User: An arginine in a loop, right after a proline, stands out on this target, an EthD domain-containing protein from Phreatobacter. What makes a minibinder better against it?

Target: MAEPLAEVPLLYVVEIDLPEGALATFCDWYANVHAPHLYEAGFSTCTSYRAVRGGLGIVDVYQAPGWSVFESASFARYRRVAAADPHLPAFMVGLPSIRTPYVGAPRAADEPLAADWLTVLRFDGAGGALQAVADWLADGGQPLLAEWGVGRARLLTRTRPAPTGSSDRPSAALVLESSRDPGAALPGDAPAALRHAPGPHFTGRRLYPWPDDPALLAGRNR

Starting binder: MSLAKKIVKEFSPYYVYEFRFNKDSNEVEMAIDLNNDIYIIITIKDGEIEVELKKKDDDDDDEEERRRLLKKVISEILEILSSS

Backbone model:
């Protein structure tokens, strides 16, 4: 086996196709059972978002200091515990999911996702597209800041498959945290790689940890 | 052209991986992956630039050569930025 590369922080994105009416049960299980298990497995943070546009309905993001989390004894123990979970809601069994590990945010282990809104834009990162998106963000992304209250943008690339499953998602993702719903349209000056990307894109409101906005908290189970 | 955009263009073909924006303090922060061993954090606030250098792996093999490389890279980056 080749010598290990320097460990880089991980954003592990899990998309779940949640059936109608299941949200309240999912949120209760996630907060009281699932997230504690993943913290014990070595993930730094657990966050969950309800889709308002795009995606499979739920996007969960787990942050870790590196890939070694998947190879740890703690993670192996988690997998055994999860397989025997008596509190797993019945609708979760066999539920379709897409599991995509991303890298490229050096501080992802120490700087958790914290905003009430998450937007994930998926695009092909080849052919100078990553640089074009970086250039655009460096101009301050002023329409995003003005409309969305964007506090952080992470420009990420897909890495090797998780041991839990594979992904056919595009090679790059732009992950945006905002204080409010950014709406459906990208600004007209956004790079062509983003404007014409097939996605799938996702915008969602935070379910876990509890959102800061009281209106979102009141609607969390709907 | 904002200073942040000049920095991104100067570090091509590197990728800028992470941006933070604080509009109350008019602060832009960028994390840039320079090579397999190091990344840097550049903070721009009120026209001032701060640079922090981070190691990706704290392996002590070849520390003297690694330190020498870090000093050379920092010097070149600062010279380029100051000349812009």
């Amino acid at each position: 086996m080749a010598e290990p590369l320097a460990e880089v922080p991980l954003l592990y994105v899990v998309e779940i196709d949640l059936p109608e009416g299941a949200l309240a049960t999912f949120c209760d299980w996630y907060a009281n059972v699932h997230a504690p298990h993943l913290y014990e497995a070595g993930f730094s943070t657990c966050t969950s978002y309800r889709a308002v546009r795009g995606g499979l309905g739920i996007v969960d993001v787990y942050q870790a200091p590196g890939w070694s989390v998947f190879e740890s004894a703690s993670f192996a123990r988690y997998r055994r515990v999860a397989a025997a979970d008596p509190h797993l809601p019945a609708f979760m069994v066999g539920l379709p999911s897409i599991r995509t590990p991303y890298v490229g945010a050096p501080r992802a282990a120490d700087e958790p996702l914290a905003a009430d809104w998450l937007t994930v834009l998926r695009f092909d990162g080849a052919g100078g597209a990553l640089q074009a998106v970086a250039d655009w963000l460096a101009d301050g992304g002023q329409p995003l800041l003005a409309e969305w209250g964007v506090g952080r943008a992470r420009l990420l690339t897909r890495t090797r498959p998780a041991p839990t499953g594979s992904s056919d998602r595009p090679s790059a993702a732009l992950v945006l945290e905002s204080s409010r719903d950014p709406g459906a349209a990208l600004p007209g000056d956004a790079p062509a790689a983003l404007r014409h990307a097939p996605g799938p894109h996702f915008t969602g409101r935070r379910l876990y940890p509890w959102p800061d906005d009281p209106a979102l908290l009141a609607g969390r189970n709907r | 052209m904002s200073l942040a955009k000049k920095i991104v263009k100067e570090f091509s073909p590197y990728y800028v991986y992470e941006f933070r924006f604080n509009k109350d303090s008019n602060e832009v922060e960028m994390a840039i992956d320079l090579n397999n061993d190091i990344y840097i954090i550049i903070t721009i606030k009120d026209g001032e630039i701060e640079v922090e250098l981070k190691k990706k792996d704290d392996d002590d093999d070849d520390e003297e050569e690694r330190r020498r490389l870090l000093k050379k890279v920092i010097s070149e980056i600062l010279e380029i930025l100051s000349s812009s």

Advisor: We can follow edits chosen by a script, each made on the running best and compared with it. Every structure and outcome here is computed, and none is measured. The starting binder has no reliable placement on the target.

User: What does F19V do in the binder's first strand?

Advisor: It is predicted to impair binding. Valine is smaller than phenylalanine, but neither design settles into a clear pose, so contacts cannot explain the result.

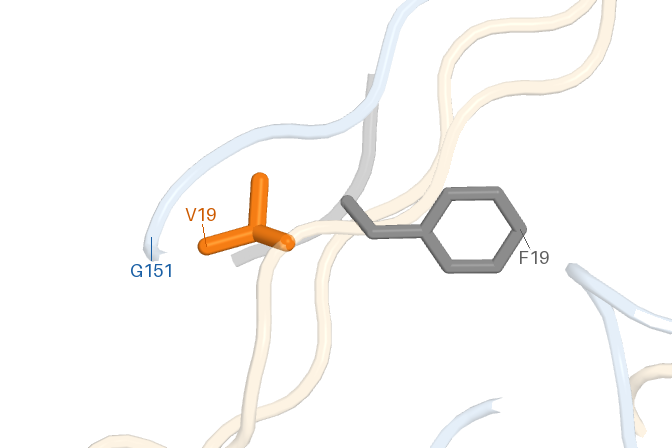
F19V near target Gly151, with the old binder laid onto the new pose, the old side chain gray, the new one orange and target residues blue. These views use one predicted model apiece and draw its polar contacts as dashes; some don't hold up in repeat predictions, and the text doesn't count them.

User: How about Y17Q with F21I, in the same strand?

Advisor: The calculation disfavors this mutant. Both aromatic rings are gone and the placement remains uncertain, so I cannot blame either edit alone.

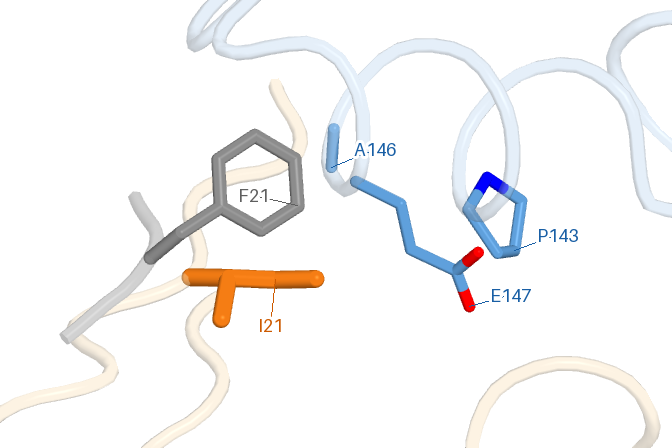
F21I with target Pro143, Ala146 and Glu147, the old binder laid onto the new pose.

User: And F19M?

Advisor: Computed binding goes down. There are again no dependable contacts, but with both methionine and valine faring worse, this position may prefer an aromatic ring. The start remains the running best.

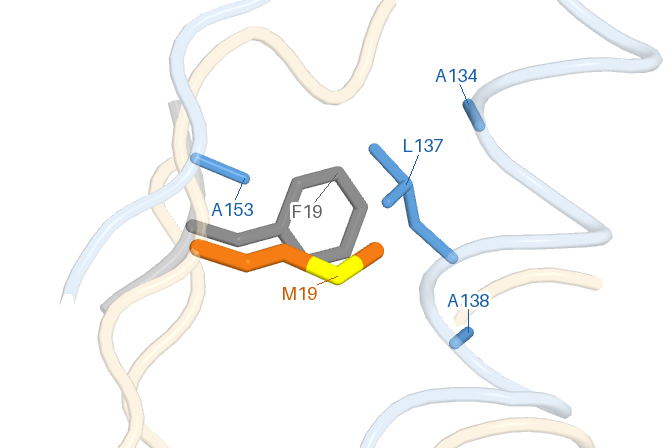
F19M with target Ala134, Leu137, Ala138 and Ala153.

User: What happens with N36D, in a binder loop?

Advisor: This edit is predicted to improve binding, and the mutant becomes the running best. The binder now takes a definite pose, with its Asp36 against target Ala6. The new negative charge makes no salt bridge, so that contact hardly explains the gain.

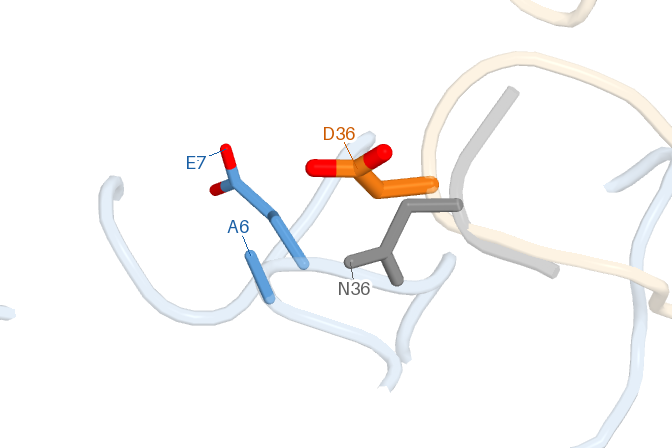
N36D with target Ala6 and Glu7, the old binder laid onto the new pose.

User: What about Y17L and E18D together, in the first strand?

Advisor: The pair is expected to hurt and is dropped. In the running best, binder Tyr17 rests on target Ala134 and shares a backbone hydrogen bond with Leu155. Binder Glu18 forms salt bridges with target Arg107, Arg152 and Arg154. The mutant has no clear pose. The shorter aspartate may not reach those arginines, though the leucine could also be responsible.

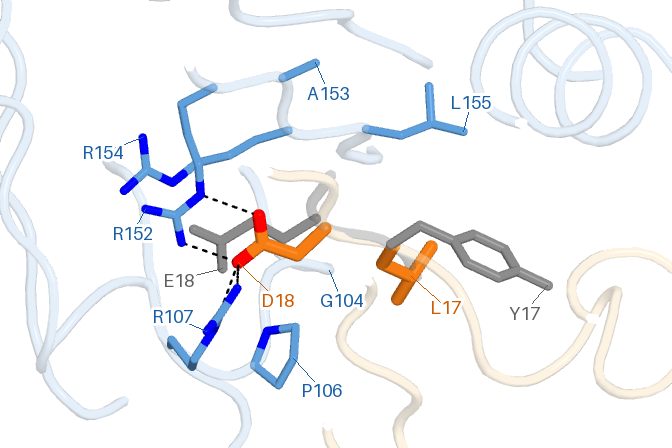
Y17L and E18D with target Gly104, Pro106, Arg107 and Arg152 to Leu155.

User: And Y17A on its own?

Advisor: That gives a better predicted binder, and the edit is carried forward. Binder Ala17 gives up the contact with target Ala134 but keeps the backbone bond to Leu155, which needs no ring. Next door, binder Glu18 gains contact with target Ala105 and loses its salt bridge to Arg154. A small side chain may let the strand sit more comfortably.

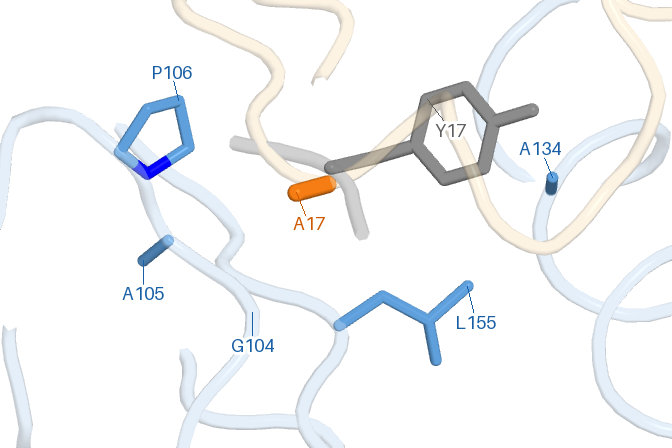
Y17A with target Gly104, Ala105, Pro106, Ala134 and Leu155.

User: How does the loop edit K56F fare?

Advisor: Computed binding falls sharply. Binder Lys56 has no lasting contact with the target at this stage, yet with phenylalanine the pose becomes uncertain. The contacts offer no explanation.

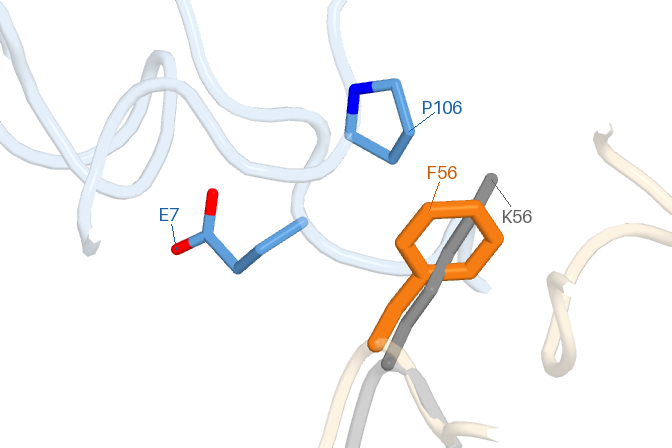
K56F with target Glu7 and Pro106, the mutant laid onto the earlier pose.

User: What does V16T do, in the loop before the first strand?

Advisor: It is strongly disfavored by the calculation. Binder Val16 only grazes target Leu155, and the mutant has no reliable placement. Threonine has a similar shape but carries a hydroxyl, so added polarity may be unwelcome here.

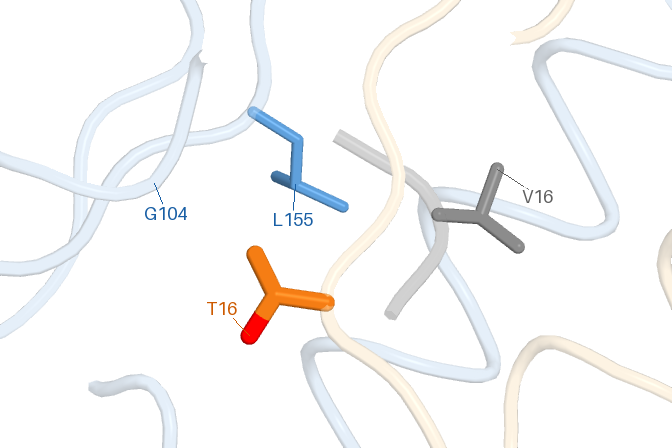
V16T with target Gly104 and Leu155, the mutant laid onto the earlier pose.

User: And S12D, earlier in that loop?

Advisor: This mutant is a far poorer predicted binder. Binder Ser12 just brushes target Gln131, and with aspartate no clear pose remains. The charge might disturb the loop, but so light a contact says little.

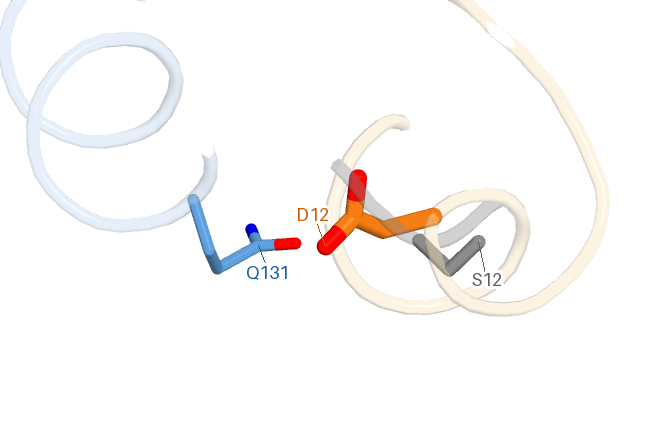
S12D with target Gln131, the mutant laid onto the earlier pose.

User: What about E29V, in the second strand?

Advisor: It is expected to hurt badly. Binder Glu29 forms a salt bridge with target Arg107, the loop arginine you noticed. Valine cannot pair with that charge, which plausibly explains why the mutant's placement becomes uncertain.

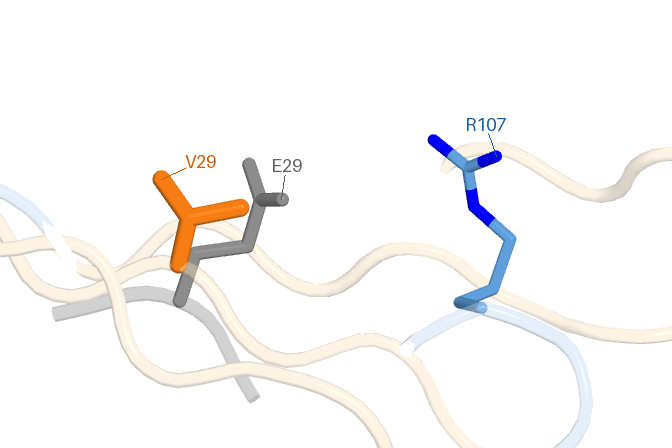
E29V with target Arg107.

User: Suppose A17V comes with Y39K, in the third strand?

Advisor: Together they are predicted to impair binding greatly. Binder Tyr39 lies against target Pro106 and Arg107, while binder Ala17 bonds to the target backbone at Leu155. The mutant has no settled pose. Lysine may repel the arginine, or valine may crowd the strand, but the effects cannot be separated. The running best still carries only N36D and Y17A.

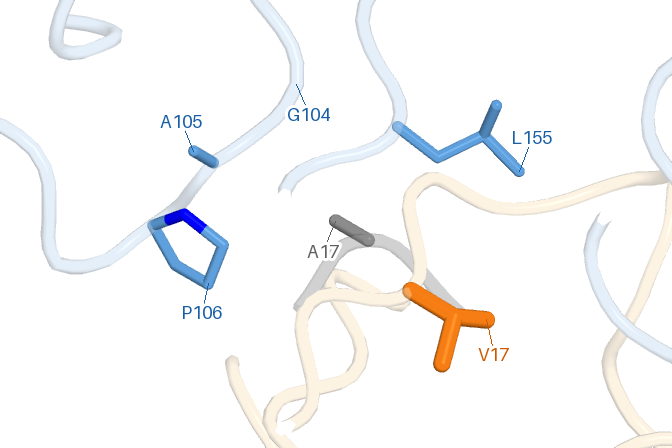
A17V with target Gly104, Ala105, Pro106 and Leu155, the mutant laid onto the earlier pose.

User: What about A31V with D33P, in the second strand?

Advisor: Computed binding goes up, and both edits are kept. Binder Val31 touches target Pro106, as alanine does, and binder Pro33 joins it where aspartate has no stable contact. Binder Lys56 gains a hydrogen bond to the backbone of target Glu7. Binder Glu18 is no longer near the like charge of target Glu111, while binder Ile41 loses contact with target Arg107. More nonpolar surface around the target's proline may help, though neither edit can take the credit alone.

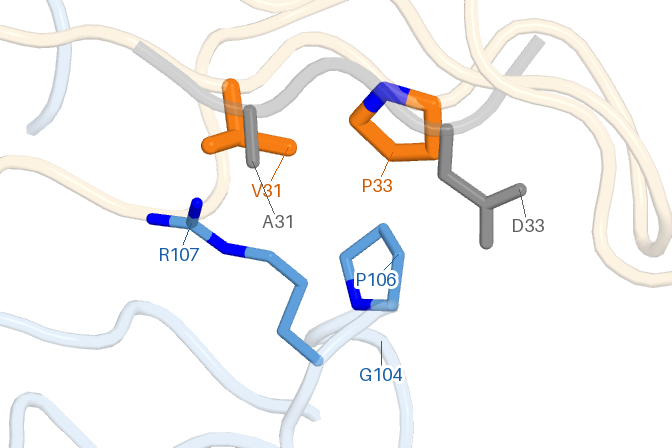
A31V and D33P with target Gly104, Pro106 and Arg107.

User: How does K5Y fare, in the first helix?

Advisor: Predicted binding is about unchanged, so the running best keeps lysine. Binder Lys5 forms a salt bridge with target Asp139, whereas tyrosine lies against Asp135 and Asp139. Binder Glu18 also comes near target Glu111 again. The added packing may roughly offset the poorer charge pairing.

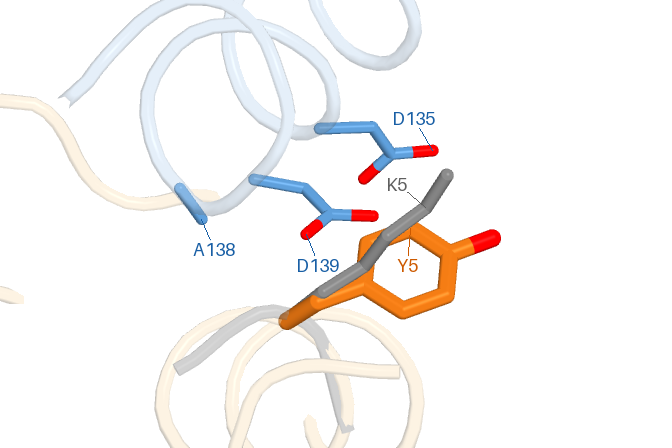
K5Y with target Asp135, Ala138 and Asp139.

User: And Y15L, in the loop before the first strand?

Advisor: The calculation favors it, making this the running best. Binder Leu15 touches target Leu130, Gln131 and Leu155, just as tyrosine does. Binder Lys5 gains a salt bridge to target Asp135, and the backbone of binder Pro13 gains a hydrogen bond to target Gln131, while binder Ser2 loses its bond to the backbone of target Ala138. The smaller leucine may fit this largely nonpolar patch better and let its neighbors adjust.

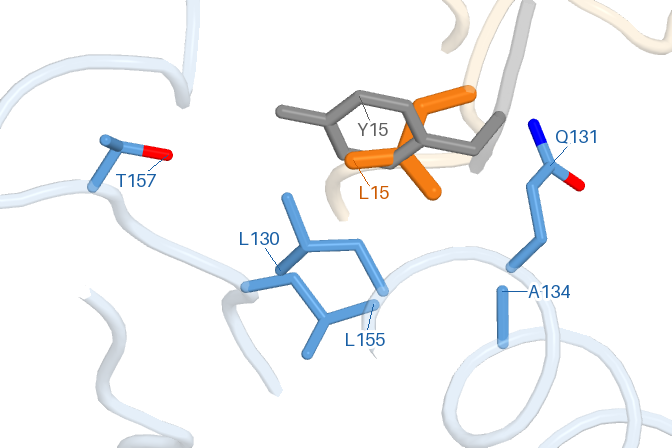
Y15L with target Leu130, Gln131, Ala134, Leu155 and Thr157.

User: What does E18R do, in the first strand?

Advisor: It is predicted to impair binding severely and is not kept. Binder Glu18 lies along target Ala105, Pro106 and Arg107, pairing with that arginine's charge and hydrogen bonding to its backbone. The mutant has no dependable pose, probably because attraction turns into repulsion.

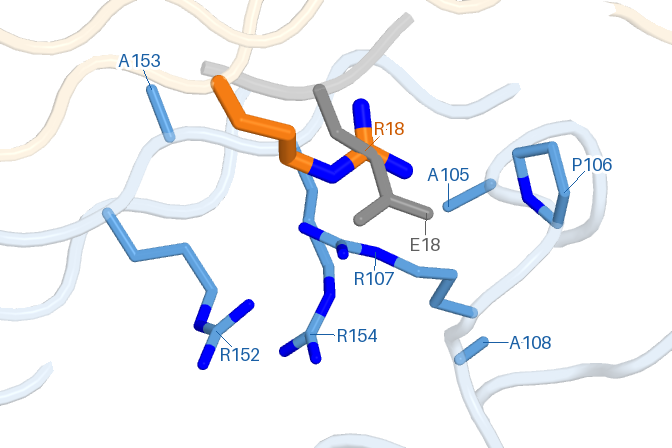
E18R with target Ala105 to Ala108 and Arg152 to Arg154, the mutant laid onto the earlier pose.

User: Which design is best overall?

Advisor: The one carrying Y15L, Y17A, A31V, D33P and N36D. It is a far better predicted binder than the start, with a confidently modelled interface.

Final binder: MSLAKKIVKEFSPYLVAEFRFNKDSNEVEMVIPLNDDIYIIITIKDGEIEVELKKKDDDDDDEEERRRLLKKVISEILEILSSS

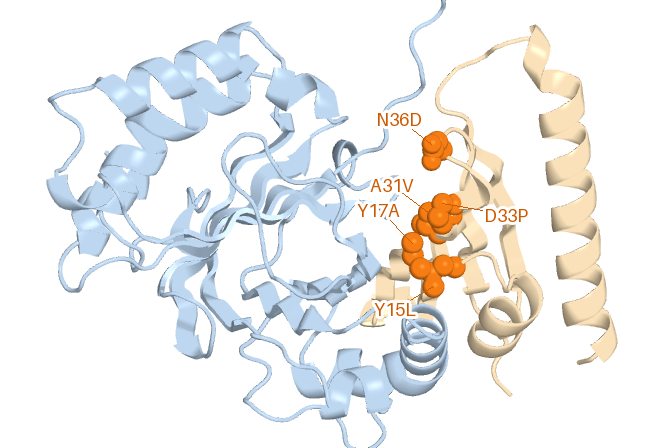
The final complex, with the target pale blue, the binder pale orange and side chains that differ from the start as orange spheres.

User: So what does this target want from a binder?

Advisor: The predictions favor a strand that pairs with the target's backbone, with binder Ala17, Phe19 and Phe21 bonding to target Leu155, Ala153 and Gly151. Position 17 seems to suit a small side chain. Large nonpolar groups lie alongside: binder Phe19 on target Ala134, Leu137 and Ala138, binder Phe21 on target Gly141, Leu145 and Val150, and binder Leu15 on target Leu130 and Leu155.

They also favor acids at binder positions 18 and 29 facing target Arg107, with binder Val31, Pro33 and Tyr39 covering target Pro106. Binder Lys5 and Lys9 meet the acidic target helix at Asp135, though tyrosine does about as well at position 5. Aspartate is favored at binder position 36 for unclear reasons.

The calculation argues against removing or reversing the charges facing target Arg107, and against swapping binder Phe19 for valine or methionine. It also strongly disfavors S12D, V16T and K56F, so a loop residue with little target contact is not necessarily free to change.